User: The target is a DNA-binding NtrC family response regulator from Pseudoxanthomonas, possibly just one domain of it: MEKVRRVLFVEDEPDIAEVVADALSSEGFEVCVAANGRDALELLHTGIPFDSVITDVSMPDGVSGIDVAHEAARLNPAAKIIVASGHQLGHLPQLPERFEFIPKPYRLMGLLNAIS

The starting design is a 94-residue minibinder: MRRRRFRDPDLEELLEIARRYRDLFRRRYDRYERGRERVPNGGRTQRRLDRLIRRLRRARSPEERRRRFERFYRTALNVLPLFFDVEEEIRRLQ

Predicted starting complex, target first:
């Protein structure tokens, strides 16, 4: 039996989170949503393995999506890490090449293609 | 309700604006339903926009109207770009 792929999706805008989580679930993923970086880190530290992490860079609680991405990669070196960033992309130097970068606003189909 | 109450001109203007954004999505969703690409959960998104418009229609005060229009507008601006380039679609209608 094929293992269900688990995704941590970090997004502070509820409308976006709902649409994206529904689409990911429709594609067969098990989705956990975190509205901020602190909640994302808590989920990562529960011991539940995530096969993929999708995170927004800027979040309201002072924990950046970059911090979440690094912690996810540390906990699961094989995890697929997708970082979504807006106009501030030019201020994100020195990200690991294994992290996939998606500019905001992203298309839902583009995100689904990146995570598959 | 329109049948039993005088119409609020500001509400009708906000409803017209909201319907234009909903219609941008609906036209795009209809094209994808007929085309090669699928719009994941497009029907749910359409129903959500329709629900928000219905809530705006039932606003009973200027403050409630502003809040519900802002809710619709924020939702549309956050969600529509997931499906298409909103600025490009607006330019095509001009």
């Amino acid at each position: 039996m094929e293992k269900v792929r688990r995704v941590l999706f970090v997004e502070d805008e509820p409308d976006i989170a709902e649409v994206v989580a529904d689409a990911l679930s429709s594609e067969g993923f098990e989705v956990c949503v975190a509205a901020n970086g602190r909640d994302a880190l808590e989920l990562l530290h529960t011991g539940i393995p995530f096969d993929s992490v999708i995170t927004d860079v800027s979040m309201p609680d002072g924990v950046s999506g970059i911090d979440v991405a690094h912690e996810a990669a540390r906990l699961n070196p094989a995890a697929k890490i997708i970082v979504a960033s807006g106009h501030q992309l030019g201020h994100l130097p020195q990200l690991p090449e294994r992290f996939e970068f998606i500019p905001k606003p992203y298309r839902l189909m583009g995100l689904l293609n990146a995570i598959s | 309700m329109r049948r039993r109450r005088f119409r609020d001109p500001d509400l009708e203007e906000l409803l017209e604006i909201a319907r234009r954004y909903r219609d941008l999505f609906r036209r795009r969703y209809d094209r994808y339903e007929r085309g090669r690409e699928r719009v994941p959960n497009g029907g749910r998104t359409q129903r959500r926009l329709d629900r928000l418009i219905r809530r705006l229609r039932r606003a009973r005060s200027p403050e409630e109207r502003r809040r519900r229009f802002e809710r619709f507008y924020r939702t549309a601006l956050n969600v529509l770009p997931l499906f298409f380039d909103v600025e490009e679609e607006i330019r095509r209608l001009q």

Where do they meet?

Expert: The site is a helical stretch of the target, with acidic D15, E18, D22 and E27 around nonpolar I16, V19, V20 and A23, together with nearby E13 and the segment from P105 to L108. The binder faces it with helices 2 and 3 and the loop around position 40. All structures and binding changes here are computed, and none is confirmed by measurement.

User: Each trial mutates the template, meaning the best design so far. Do R44K and L82K together tend to improve or spoil binding?

Expert: They are predicted to spoil it badly. In the template, binder R44 on helix 2 forms a salt bridge with target D22. Binder L82 on helix 3 rests against V19, V20 and Y106, and its backbone hydrogen-bonds to that of L108. The variant cannot be placed reliably. A charge in that nonpolar patch is the likelier cause, though both mutations come together.

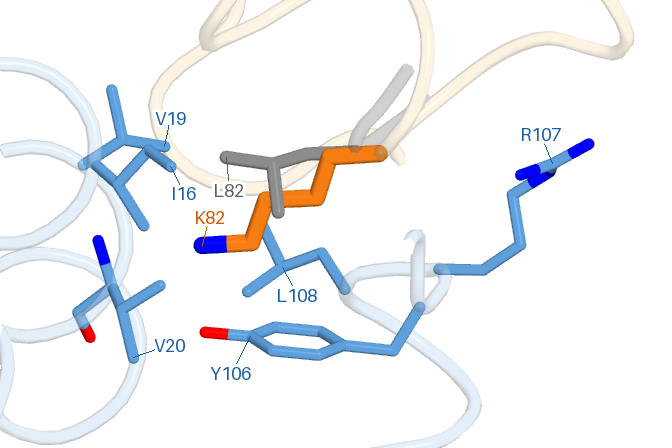
L82K laid onto the earlier design's pose near target V19, V20, Y106 and L108, with the old side chain gray, the new one orange and target residues blue. Each close-up shows one of several predicted models, with close polar atoms joined by dashes; some don't hold up in repeat predictions, and the text doesn't count them.

User: Is the R48K, L82Q variant predicted to be the better binder?

Expert: No, it is predicted to be far worse, again without a dependable pose. Binder R48 on helix 2 pairs with target D15 and E18, and lysine keeps its charge. Glutamine puts a polar amide on the patch that leucine covers, which may be the greater cost.

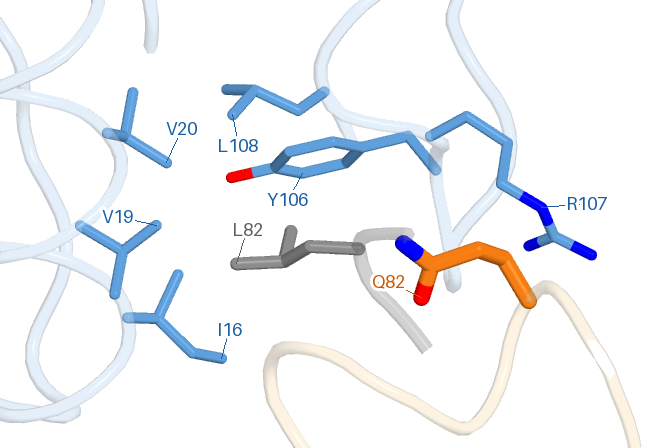
L82Q laid onto the earlier design's pose near target V19, V20, Y106 and L108.

User: Where does T75R with V79M stand relative to the template?

Expert: Far behind in predicted binding. On binder helix 3, T75 hydrogen-bonds to target D15, and V79 touches D15 and V19. Both replacements are longer and might crowd the interface, but with no trustworthy pose that is only an inference.

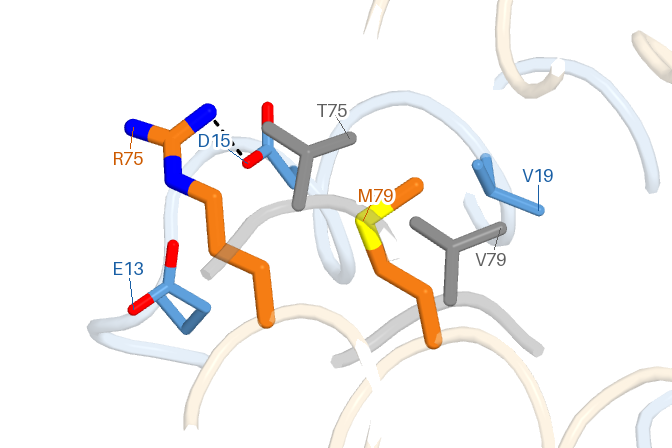
T75R and V79M with target E13, D15 and V19.

User: Do F6Y and F83Y help or hurt?

Expert: They are predicted to help, so this becomes the template. Binder loop position 6 makes no lasting target contact either way, and Y83 on helix 3 lies against V19 and L108 just as phenylalanine does. Binder R48 leans onto E18 and loses its D15 salt bridge. These contacts do not explain the gain.

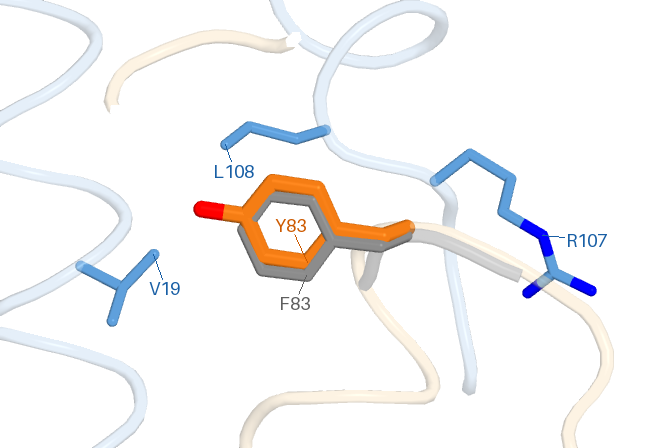
F83Y with target V19, R107 and L108.

User: Is N78F with P81H a better binder?

Expert: Yes, it is predicted better, and both mutations on helix 3 carry forward. N78 hydrogen-bonds to target E13 and touches I16, whereas F78 gives up E13 and spreads over I16, V20 and Y106. H81 keeps proline's contact with P105 and its backbone hydrogen bond to R107. Elsewhere, binder R48 regains its D15 salt bridge and T75 loses its hydrogen bond. Burying more nonpolar surface is a plausible reason, though neither mutation is tried alone.

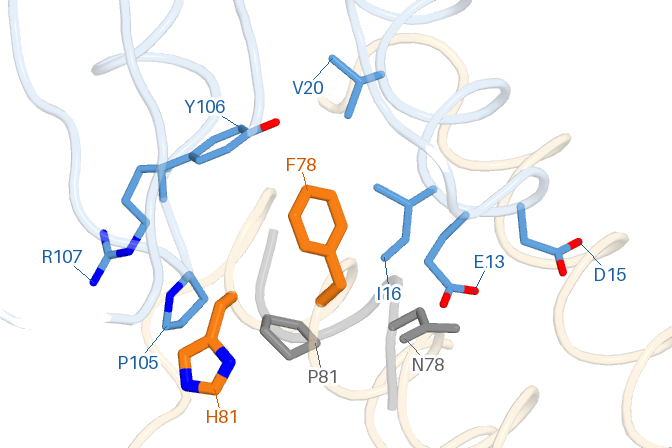
N78F and P81H with target E13, I16, V20, P105, Y106 and R107.

User: How does R38I with F78Y compare with the template?

Expert: It falls behind in the prediction. Binder loop residue R38 forms a salt bridge with target E27, while isoleucine makes no steady contact. Y78 keeps the ring's contacts and adds a hydrogen bond to Y106. The lost charge pair, or the cost of burying a hydroxyl, may outweigh that bond.

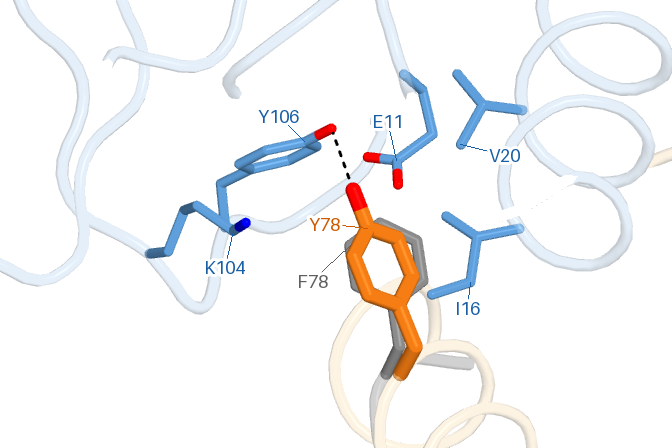
F78Y with target I16, V20 and Y106.

User: Does D85I tend to improve or spoil binding?

Expert: It is predicted to spoil it. D85, in the binder loop after helix 3, forms a salt bridge with target R107. Isoleucine still touches that arginine but cannot balance its charge, which suggests that the charge pairing is what counts here.

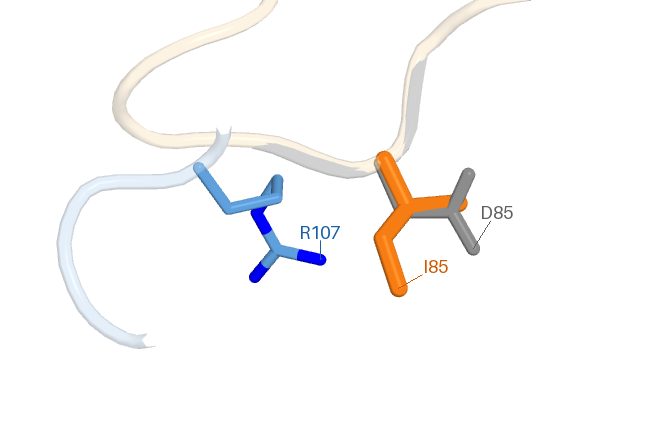
D85I with target R107.

User: Is L52A the better binder?

Expert: No, it is predicted comparable, and the template stays. L52 on binder helix 2 touches target D15, which alanine no longer reaches. Neighboring contacts rearrange, with binder R71 settling against D15 as R48 and T75 ease off it. A leucine beside a carboxylate apparently adds little.

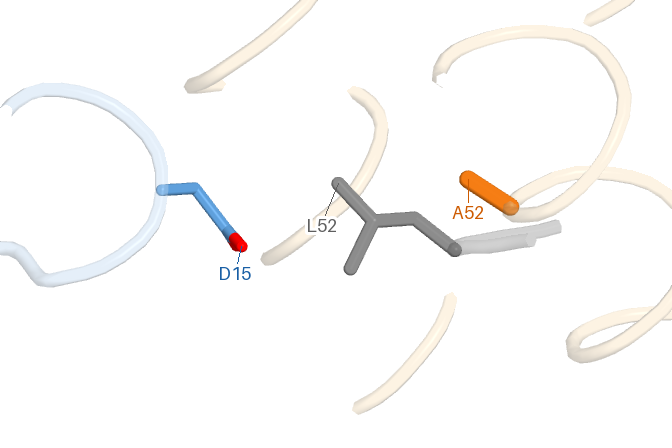
L52A with target D15.

User: Where does L82E stand?

Expert: Far behind in predicted binding, with no reliable placement on the target. In the current template, binder L82 sits against Y106 and L108. This mutation comes alone, so position 82 accounts for the loss. Stripping water from a carboxylate to bury it there is probably too costly, in line with the lysine and glutamine trials.

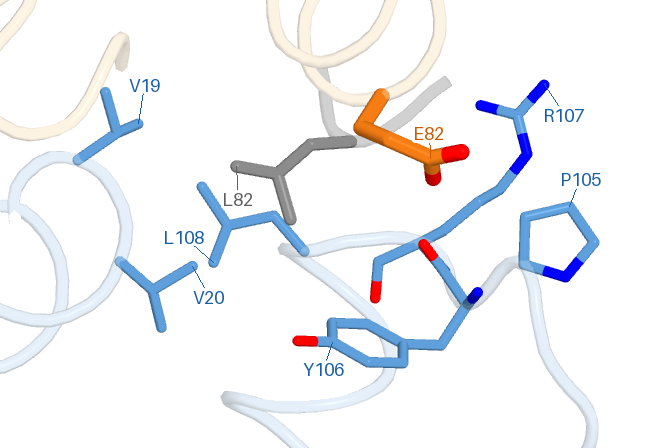
L82E with target V19, V20, Y106 and L108.

User: Does F84W help or hurt?

Expert: It is predicted to hurt. This binder loop position only grazes target R107 with either ring, so the contacts do not account for the result.

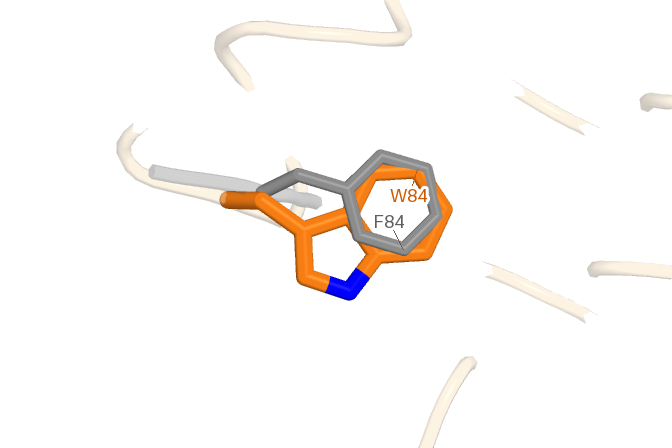
F84W, with no target residue close enough to be drawn.

User: Is P40A with F78K predicted to bind better?

Expert: No, it is predicted to be much worse. Binder loop residue P40 touches target A23 and L108, while alanine keeps only A23. K78 gains a salt bridge with E13 and still touches I16, but leaves V20 and Y106. The binder's R38 and R48 also lose their salt bridges to E27 and D15, although R48 picks up D22. The new charge pairs seem a poor trade for nonpolar coverage, but the two mutations cannot be separated.

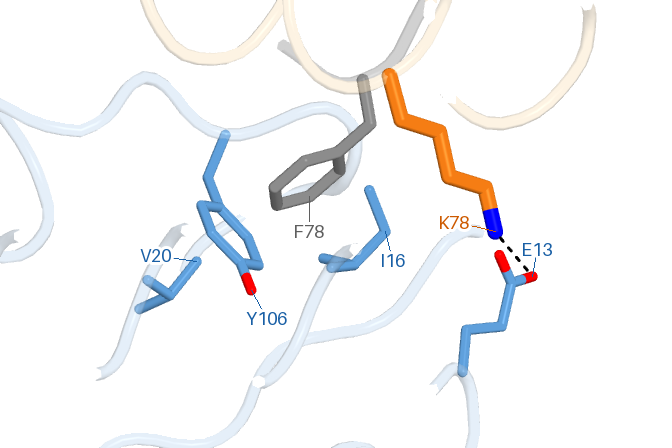
F78K with target E13, I16, V20 and Y106.

User: How does L52V with R71E stand against the template?

Expert: It is predicted to trail. R71 on binder helix 3 forms a salt bridge with target D15, and glutamate puts a like charge there instead. V52 scarcely reaches D15, while binder R55 takes up a salt bridge with it. Since alanine is tolerated at 52, repulsion at 71 is the likelier cause.

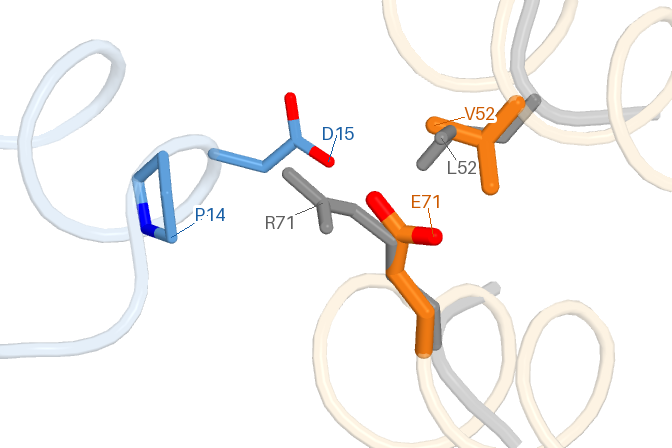
R71E and L52V with target P14 and D15.

User: Do R71Y and F84D improve or spoil binding?

Expert: They are predicted to spoil it. Y71 lies against target D15 and hydrogen-bonds to its side chain and backbone, but the salt bridge is gone, as is the one between binder R38 and E27. D84, like phenylalanine, only brushes R107. A neutral donor may be a weak substitute for a positive charge, though the F84W result means position 84 could also contribute.

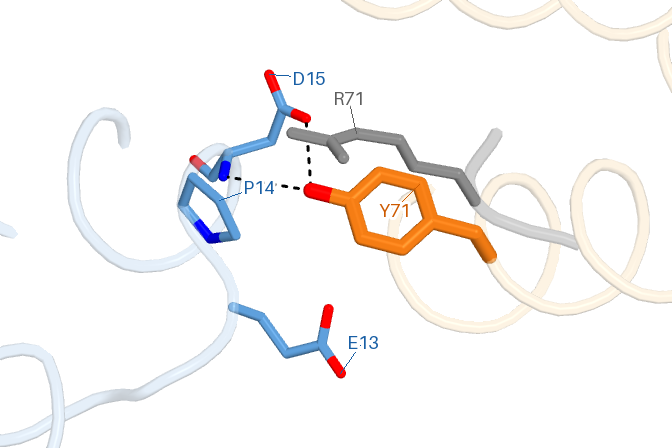
R71Y with target E13, P14 and D15.

User: Is N41A the better binder?

Expert: Yes, it is predicted better and becomes the template. Binder loop residue N41 touches target D22 and hydrogen-bonds to its backbone. Alanine keeps the touch without the bond, while binder P40 gains contact with E27 and R44 with D22. The smaller side chain may let the loop settle closer to the target helix.

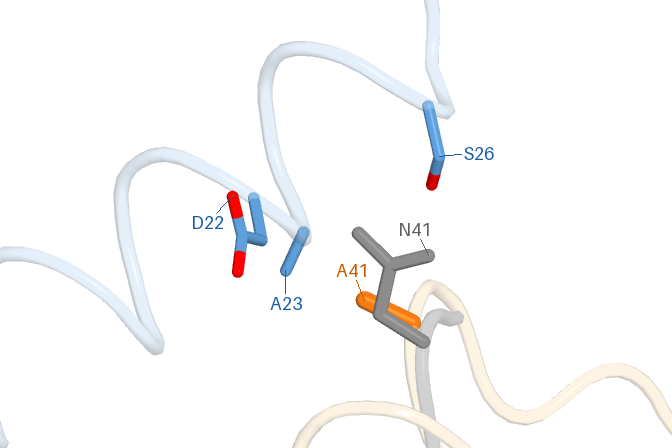
N41A with target D22, A23 and S26.

User: Where does A41F stand?

Expert: Far behind in predicted binding. The ring reaches target A23 and S26 as well as D22, but binder P40 loses A23 and E27, and R38 loses its salt bridge. Bulk here seems to lever the loop away, which fits alanine doing better than asparagine.

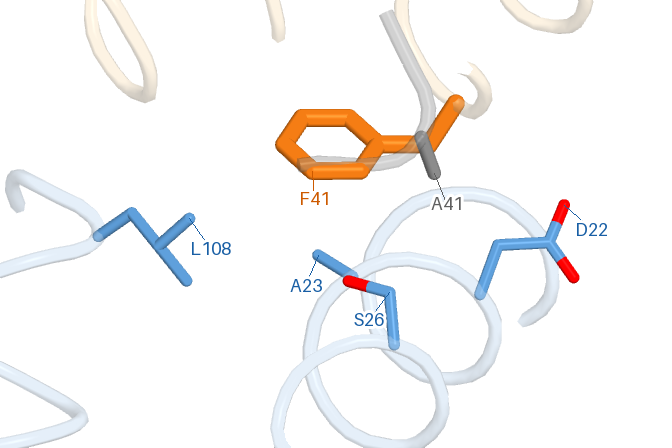
A41F with target D22, A23 and S26.

User: Do V79A and L82F help or hurt?

Expert: They are predicted to do neither, so the template stays. Binder A79 loses valine's contact with target V19. F82 keeps leucine's contacts and backbone hydrogen bond and extends to V19, V20, A23 and R107. Binder F78 also reaches V19, while R48 loses its E18 salt bridge. The rings may cover what valine leaves bare.

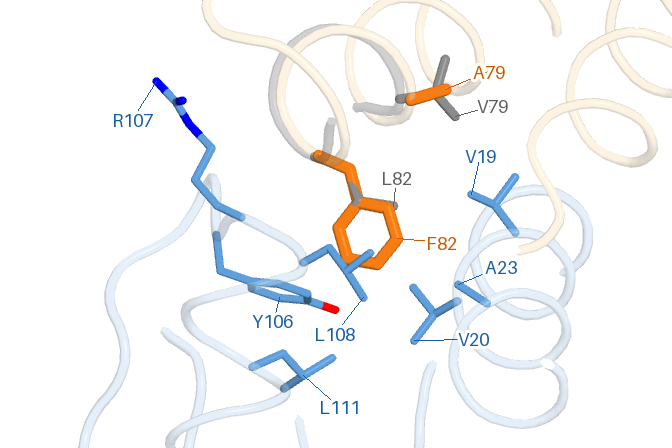
V79A and L82F with target V19, V20, A23, Y106 and L108.

User: Is P40Y with L82G the better binder?

Expert: No, it is predicted worse. Binder Y40 keeps target A23 and E27 but trades L108 for M109 and L112. G82 retains the backbone hydrogen bond to L108, with no side chain to cover Y106 and L108. That gap is a plausible cause, though losing proline's stiffness in the loop may matter too.

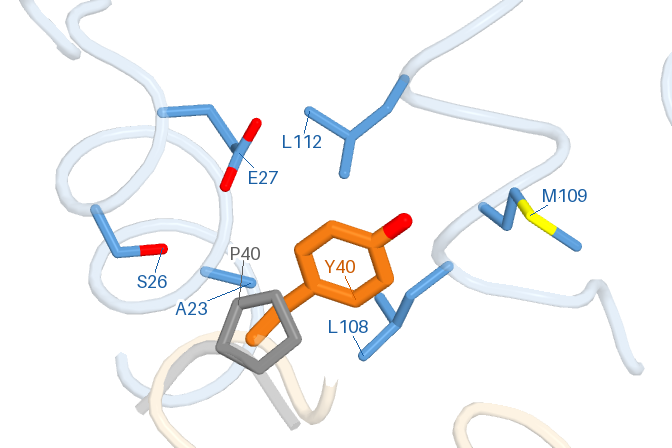
P40Y with target A23, E27, L108, M109 and L112.

User: Where does L82F stand by itself?

Expert: Level in predicted binding, so leucine stays. The ring again spans target V19, V20, A23 and Y106 through L108, with the backbone bond intact. Wider contact brings no evident gain. The similar result with V79A suggests that binder V79 is dispensable when F82 is present.

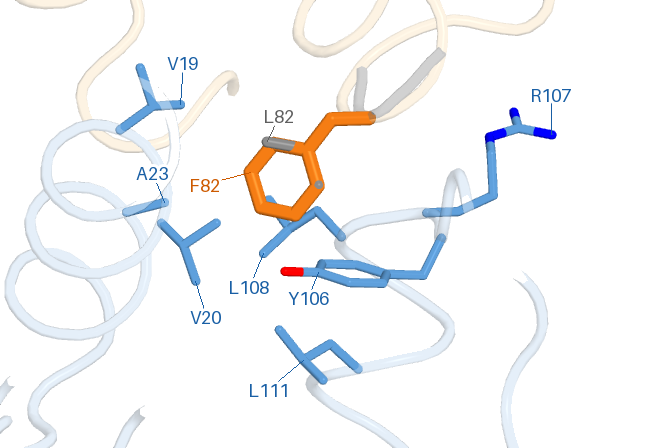
L82F with target V19, V20, A23, Y106 and L108.

User: Does R71K tend to improve or spoil binding?

Expert: It is predicted to do neither, and the template keeps arginine. Binder K71 preserves the salt bridge with target D15 and adds one with E13. Taken with the glutamate and tyrosine variants, this suggests that positive charge matters more than which side chain supplies it.

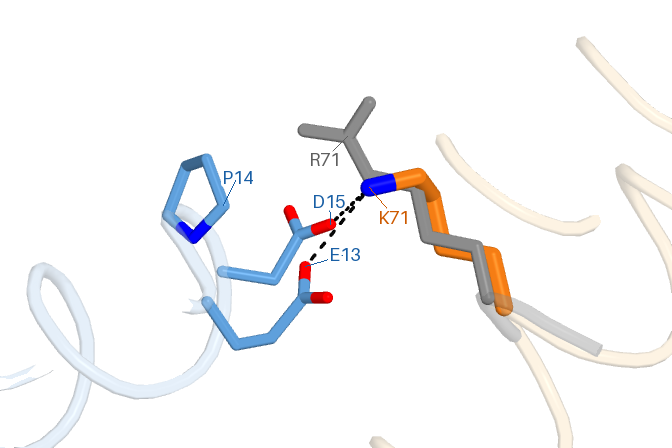
R71K with target E13, P14 and D15.

User: Which design is best overall?

Expert: The one carrying F6Y, N41A, N78F, P81H and F83Y. It is predicted to bind far better than the starting design, with a confidently modelled interface: MRRRRYRDPDLEELLEIARRYRDLFRRRYDRYERGRERVPAGGRTQRRLDRLIRRLRRARSPEERRRRFERFYRTALFVLHLYFDVEEEIRRLQ

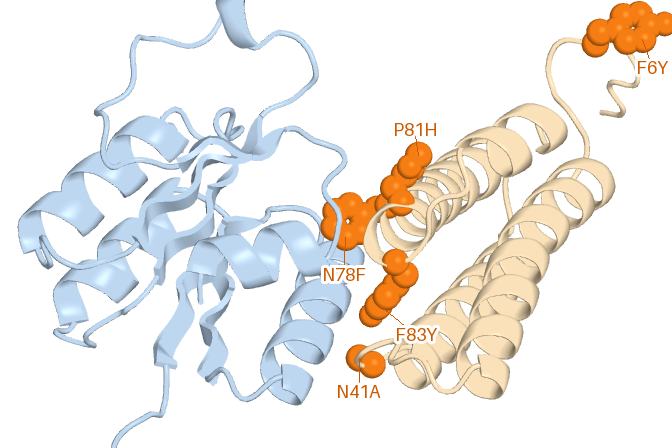
The final complex, with the target pale blue, the binder pale orange and the side chains that differ from the start as orange spheres.

User: What does this target want from a binder?

Expert: The predictions favor nonpolar side chains on helix 3 against target I16, V19, V20, Y106 and L108. At binder position 82, leucine and phenylalanine serve equally, while every polar or charged replacement tried accompanies a large loss. Phenylalanine at 78 is favored, though only tested alongside other mutations. Binder V79 and Y83 complete this surface, and the backbones of 81 and 82 hydrogen-bond to target R107 and L108.

Around that core, they favor complementary charges: arginine or lysine at binder 71 for target D15, and aspartate at 85 for R107. The best design also pairs binder R38 with E27, R48 with D15 and E18, and R74 with E13. Its loop fits with proline at 40 and a small residue at 41, whereas position 52 tolerates trimming.

They argue against bulk at 41, an acid at 71, tryptophan at 84, and lengthening 75 and 79 together. An added hydrogen bond or a wider contact does not by itself improve predicted binding, especially when neighboring contacts are lost in exchange.